Q: The target is a DUF2383 domain-containing protein from Arcticibacter: MILQMNNDETSKELSAIEKLLSYSLEEVSIFDKLAEDKTSGKFRSTFARYSFLREQHAMSIKFYLRSRGLCLKKVSEGLTKQNGHSWKELKAALERSDYDAIARITGQAADTTVTLYEDALKNALTTDASMYKMLSEHLQQIRKMNTYAS

The starting nanobody, numbered sequentially along its chain, is: EVQLVESGGGLVQPGGSLRLSCAASGRISSIGDMGWYRQAPGKGRELVAGIIIRSGYPGYADSVKGRFTISRDNAKNTLYLQMNSLRPEDTAVYYCAFWGFNSVVTGRDGSDYWGQGTLVTVSS

In silico complex, binder last:
């Protein structure tokens, strides 16, 4: 068995916090590219602000996990598997100026982000007060910035 | 691909200062972060400081806030850690690390690179 790492915690699937980090890193990359893409039009500044905010959040999560000895290799390897369809669709919609599709896809992405935070918060609530506080602050900031979906 | 080489470690008295450098060679993505980690004898590796490449946004472990400053010289592709008010508990091997973002849209996995480490000893 080549999966001799921690069978109970890392055997087959990403944990809630690892899923959140993986999705957040994808958001950073995609919205950075979209912010530089002229076809994004009036959304360029919103995409840039969101990408920068999510990058700060992702860095904080990475630093927290690395400080606790958690391996980021599993998260890095998972980036290519979890998000392919939605992001391809968003890029295509931007290229065609399909604003109804843009609104729908960005709304779905926002809902996914909130769900991932809520799942991670649930897991941290009784086990890690510092992580709970960090994630709560991130989610509050995201809700305040809820302009990329509009 | 990316190679990281640390330097600047050494022996210093408590209260003293050192400046660590990390020279990066190879392709550094515009999305990602670099950081300094340390490992004391008999301890696990811990984050000291990190910096977002494109924005310069820094982060610090609580144990070093106010004493250490991370910075990056884009022209020289070099990461620095200025360590002031050094204490015996700062004694460790310090590692430079780079973590680049890639995504399904770009078709690349994220990349994680580490240097060989440089020893810092804080002792009378």
């Amino acid at each position: 068995m080549i999966l001799q790492m921690n069978n109970d915690e890392t055997s087959k699937e990403l944990s809630a916090i690892e899923k959140l980090l993986s999705y957040s890193l994808e958001e950073v990359s995609i919205f950075d590219k979209l912010a530089e893409d002229k076809t994004s039009g009036k959304f360029r500044s919103t995409f840039a602000r969101y990408s920068f905010l999510r990058e700060q959040h992702a860095m904080s999560i990475k630093f927290y996990l690395r400080s606790r000895g958690l391996c980021l290799k599993k998260v890095s390897e998972g980036l290519t598997k979890q998000n392919g369809h939605s992001w391809k669709e968003l890029k295509a919609a931007l290229e065609r100026s399909d604003y109804d599709a843009i609104a729908r896809i960005t709304g779905q992405a926002a809902d996914t982000t909130v769900t991932l935070y809520e799942d991670a918060l649930k897991n941290a609530l009784t086990t890690d007060a510092s992580m709970y506080k960090m994630l709560s602050e991130h989610l509050q900031q995201i809700r305040k910035m809820n302009t990329y979906a509009s | 691909e990316v190679q990281l080489v640390e330097s600047g470690g050494g022996l210093v008295q408590p209260g003293g200062s050192l400046r660590l450098s990390c020279a990066a060679s190879g392709r550094i993505s515009s999305i990602g972060d670099m950081g300094w980690y340390r490992q004391a004898p008999g301890k696990g590796r811990e984050l000291v400081a990190g910096i977002i490449i494109r924005s310069g946004y820094p982060g610090y472990a609580d144990s070093v806030k106010g004493r250490f400053t991370i910075s990056r010289d884009n022209a020289k592709n070099t990461l620095y850690l200025q360590m002031n008010s050094l204490r015996p508990e700062d004694t460790a091997v310090y590692y430079c690390a780079f973590w680049g973002f890639n995504s399904v849209v770009t078709g690349r996995d994220g990349s994680d690179y580490w240097g060989q480490g440089t020893l810092v000893t804080v002792s009378s």

A: Every structure and change in binding described here is a prediction, not a measurement.

Q: Does the nanobody mutant P58I+F101Y show enhanced affinity over the starting design?

A: No, predicted affinity is greatly diminished. Originally, F101 in CDR3 rests against target L25 and V28, while P58 in CDR2 grazes target M59. The mutant has no reliable pose, and either the added hydroxyl or the loss of proline's rigidity could be responsible. The start remains the working design.

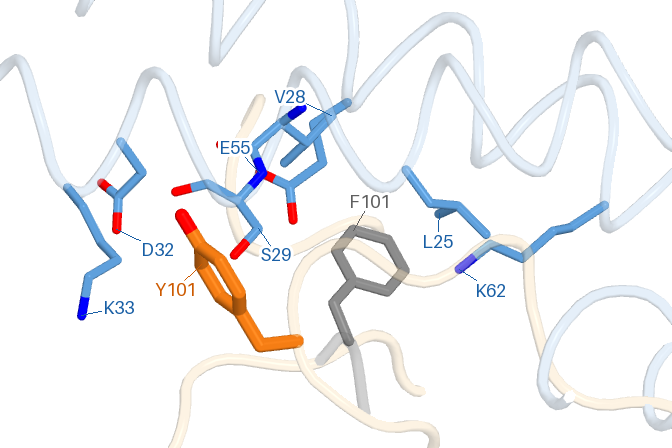
F101Y is overlaid on the earlier pose near target L25 and V28, with the old side chain gray, the new one orange and target residues blue. The close-ups each come from a single predicted structure, whose polar contacts are dashed; the text goes by what most predictions agree on, which may be fewer bonds.

Q: Does R54N+D109Y improve binding, or is it a liability?

A: It's a severe predicted liability. R54 in CDR2 forms salt bridges with target D32 and E55, hydrogen-bonds to target S51 and lies against target F52, whereas binder D109 has no stable contact. No convincing pose remains. Losing the arginine is the likelier cause, though this pair cannot prove it.

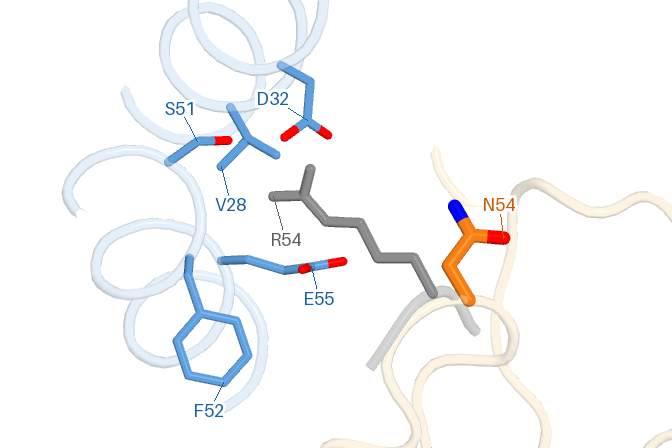
R54N is shown with target D32, S51, F52 and E55.

Q: Is binding preserved with N102S?

A: Yes, essentially preserved in the prediction. Either small polar residue at this CDR3 position only brushes target L79, and the swap is not kept.

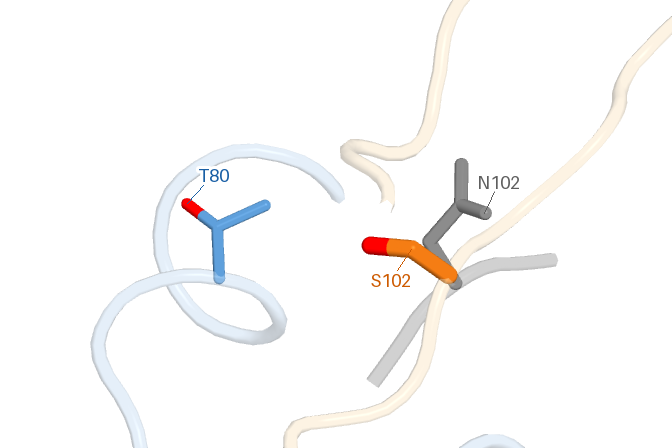
N102S is shown with target T80.

Q: Is I31T+F101P a weaker or stronger partner?

A: Neither, as modelled. Binder I31 loses its contact with target D32, and position 101 leaves target L25 and V28. The pose shifts: binder S55 gains a hydrogen bond to target E55, while binder R54 and I52 let go of target S51 and Q56, respectively. The rearrangement may offset the losses. Neither swap is kept.

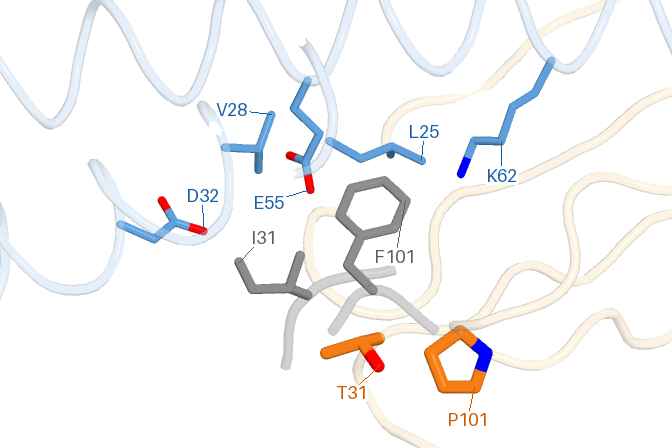
I31T+F101P is shown with target L25, V28 and D32.

Q: Does Y57H enhance affinity?

A: No, computed affinity falls sharply. Y57 in CDR2 lies against target Q56 and M59, and with histidine no dependable pose emerges. The smaller, more polar ring may cover that surface poorly.

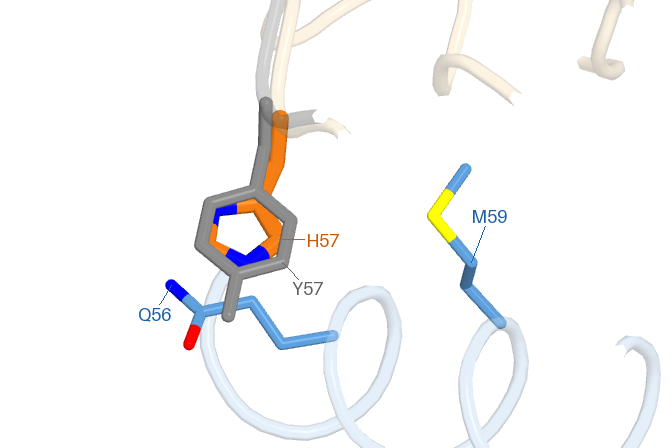
Y57H is shown with target Q56 and M59.

Q: Is V104Y an improvement or a liability?

A: Neither; it's predicted to be neutral. V104 in CDR3 has no consistent contact at this stage, while tyrosine reaches target L21, L25 and K62. The contacts don't explain why that brings no gain, and valine stays.

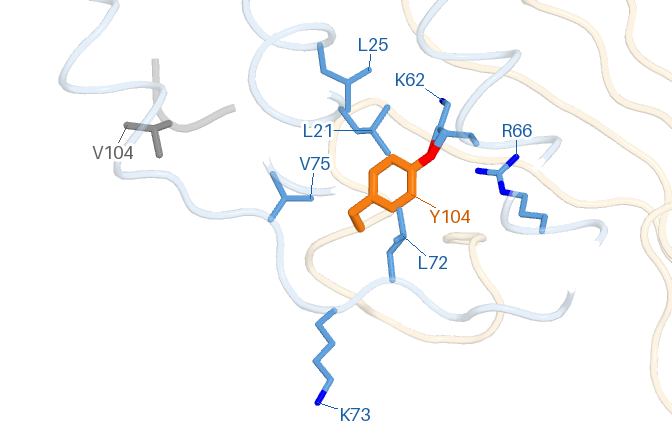
V104Y is shown near target L21, L25 and K62, with the old binder overlaid on the new pose.

Q: Is binding preserved with I31L?

A: Preserved and improved, by prediction, so I31L enters the working design. Isoleucine in CDR1 presses against target D32, whereas leucine lightly touches target V28, S29, D32 and E55. Its different branching may fit better, though such faint contacts hardly explain the gain.

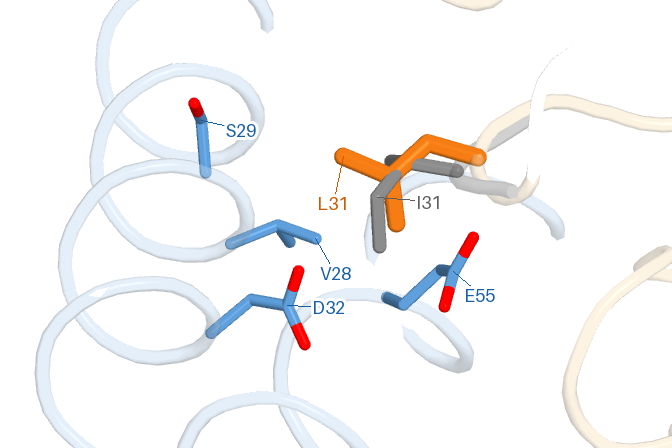
I31L is shown with target V28, S29, D32 and E55.

Q: Does R54L make a weaker or stronger partner?

A: Much weaker, the prediction suggests, with no settled pose. Leucine offers hydrophobic bulk but cannot reproduce arginine's salt bridges to target D32 and E55 or its hydrogen bonds to target S51.

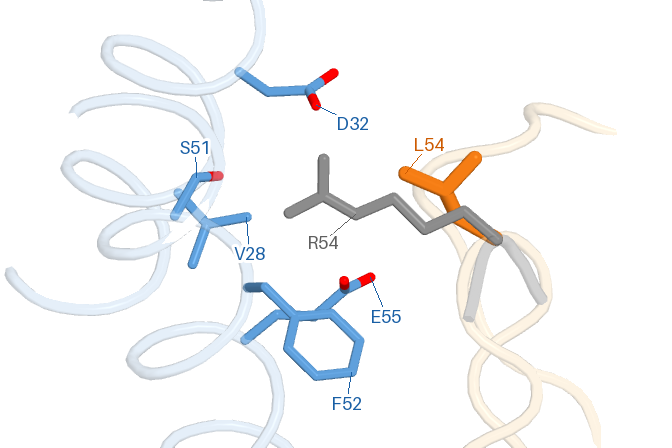
R54L is shown with target D32, S51, F52 and E55.

Q: Does L31T+D33E show enhanced affinity over the working design?

A: No, expected affinity is greatly diminished, and the pose becomes uncertain. D33 in CDR1 forms salt bridges with target K62 and R66. Glutamate keeps the charge but may reach too far, while threonine may disturb the light contacts of binder L31. The effects cannot be separated.

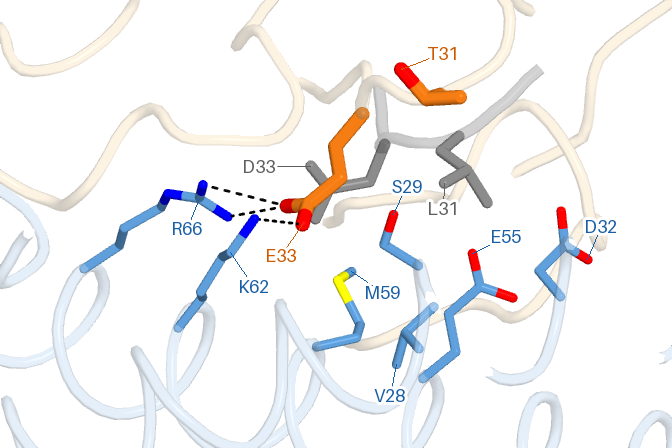
L31T+D33E is shown with target V28, D32, K62 and R66.

Q: Does I52Y improve binding, or is it a liability?

A: It's a major liability in the model. I52 in CDR2 nestles against target E55, Q56 and M59, and the mutant finds no clear pose. Tyrosine is probably too bulky this close to the target helix.

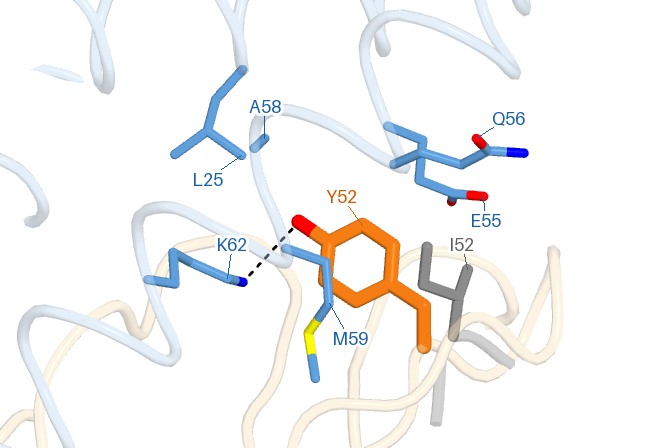
I52Y is shown with target E55, Q56 and M59.

Q: Does binding hold up with D33S?

A: No, predicted binding is heavily reduced, with no trustworthy pose. Serine cannot replace the salt bridges to target K62 and R66, which suggests that negative charge matters here.

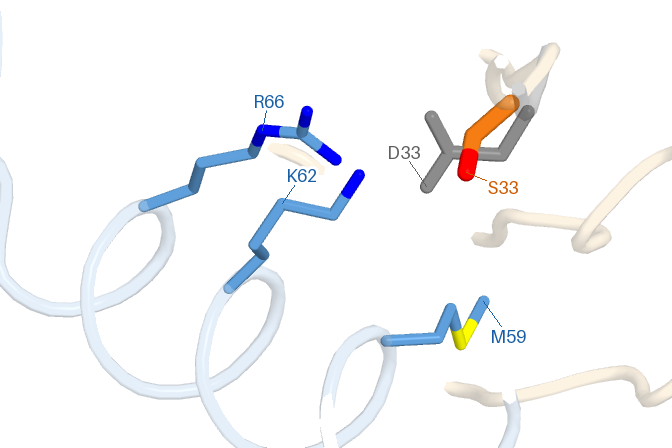
D33S is overlaid on the earlier pose near target M59, K62 and R66.

Q: Is R54N alone a weaker or stronger partner?

A: Far weaker, as computed, and without a definite pose. Asparagine can hydrogen-bond, but it is short and neutral. Together with R54L, this implies that target D32 and E55 call for a long, positive side chain.

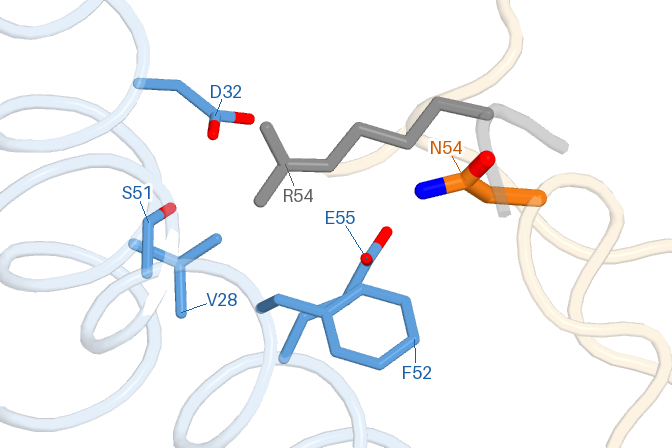
R54N is shown with target D32, S51, F52 and E55.

Q: Does S30Y+W99H enhance affinity?

A: Yes, predicted affinity is enhanced, and both swaps join the working design. S30 in CDR1 has no lasting contact, whereas tyrosine lies against target D32 and hydrogen-bonds to it. In CDR3, H99 rests on target R66 as tryptophan does. Binder D33 also gains contact with target M59, and binder S103 a backbone hydrogen bond to target K62, while framework L47 leaves target R66. Either swap could account for the gain.

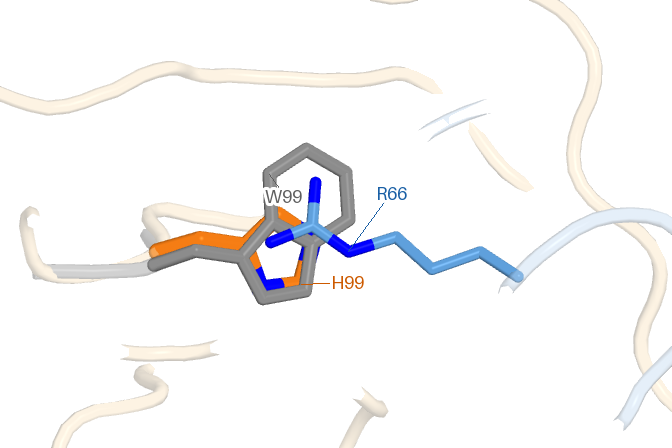
W99H is shown with target R66.

Q: Does Y57W help binding or hinder it?

A: Neither; it's modelled as neutral, so tyrosine stays. Y57 now contacts target Q56, and tryptophan reaches target M59 as well. Given the histidine result, a large aromatic ring may be what counts.

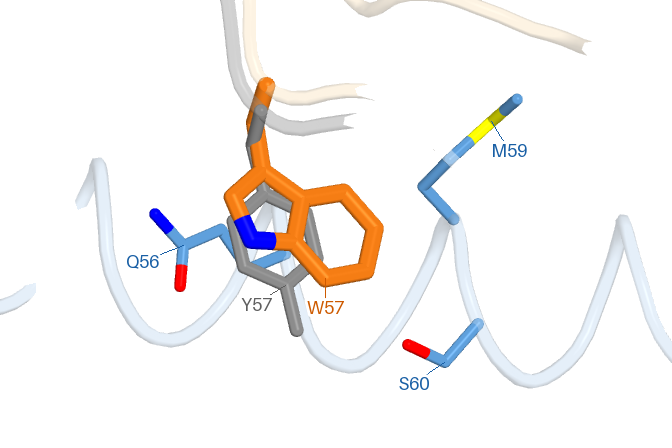
Y57W is shown with target Q56, M59 and S60.

Q: Is binding preserved with G50K+Y57F?

A: No, it's predicted to be reduced, and the pose is different. G50 in CDR2 skims target M59 and F63, but lysine forms salt bridges with target D32 and E55. Binder position 57 moves from target Q56 to A35 and E36. Lysine may not fit the original arrangement, though neither swap is tested alone.

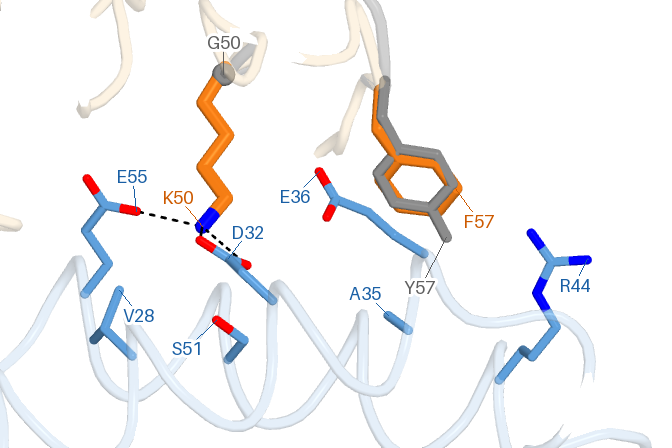
G50K+Y57F is shown near target D32, A35, E36 and E55, with the old binder overlaid on the new pose.

Q: Is the G59V mutant a weaker or stronger partner?

A: Stronger, according to the prediction, and the working design takes it up. Glycine in CDR2 scarcely reaches target F63, while valine sits against its ring. The added hydrophobic contact plausibly outweighs the lost backbone hydrogen bond from binder S103 to target K62.

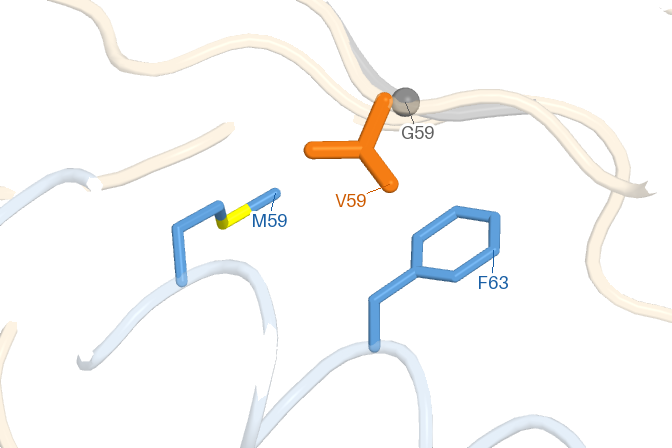
G59V is shown with target M59 and F63.

Q: Does I52T show enhanced affinity?

A: No, computed affinity is comparable, so isoleucine stays. Threonine keeps contact with target E55 and M59 but loses Q56. Other gains may compensate: binder S55 hydrogen-bonds to target E55, and binder Y57 and F101 reach target M59 and S29, respectively.

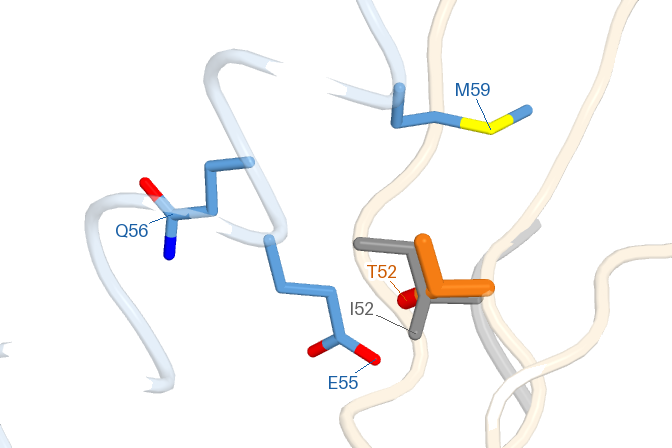
I52T is shown with target E55, Q56 and M59.

Q: Which design is best overall?

A: The one carrying S30Y+I31L+G59V+W99H, which has a confidently modelled interface and is predicted to bind far better than the start: EVQLVESGGGLVQPGGSLRLSCAASGRISYLGDMGWYRQAPGKGRELVAGIIIRSGYPVYADSVKGRFTISRDNAKNTLYLQMNSLRPEDTAVYYCAFHGFNSVVTGRDGSDYWGQGTLVTVSS

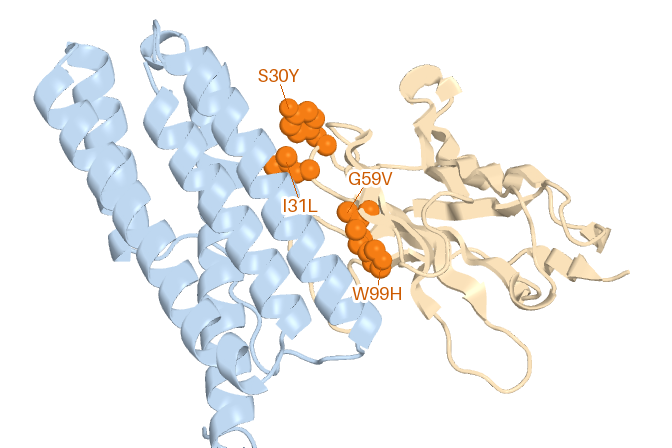
The final complex shows the target in pale blue and the binder in pale orange, with side chains that differ from the start as orange spheres.

Q: What does this target want from a binder?

A: The predictions favor complementary charges at two sites on its helices: binder R54 against target D32 and E55, and binder D33 against target K62 and R66. Around them, they favor a compact side chain such as isoleucine or threonine at binder position 52, a large aromatic at 57, leucine at 31, and valine at 59 against target F63. Binder Y30 and H99 are favored as a pair.

In the final model, CDR3 also lays F101, V104 and V105 across target L25, V28, L21, C71 and L72, although the neutral mutants suggest some latitude at binder positions 101 and 104.

The predictions argue against neutralizing either charged anchor, crowding binder position 52 with a ring or putting histidine at 57. Extra contact alone does not reliably improve predicted binding, as V104Y and Y57W show.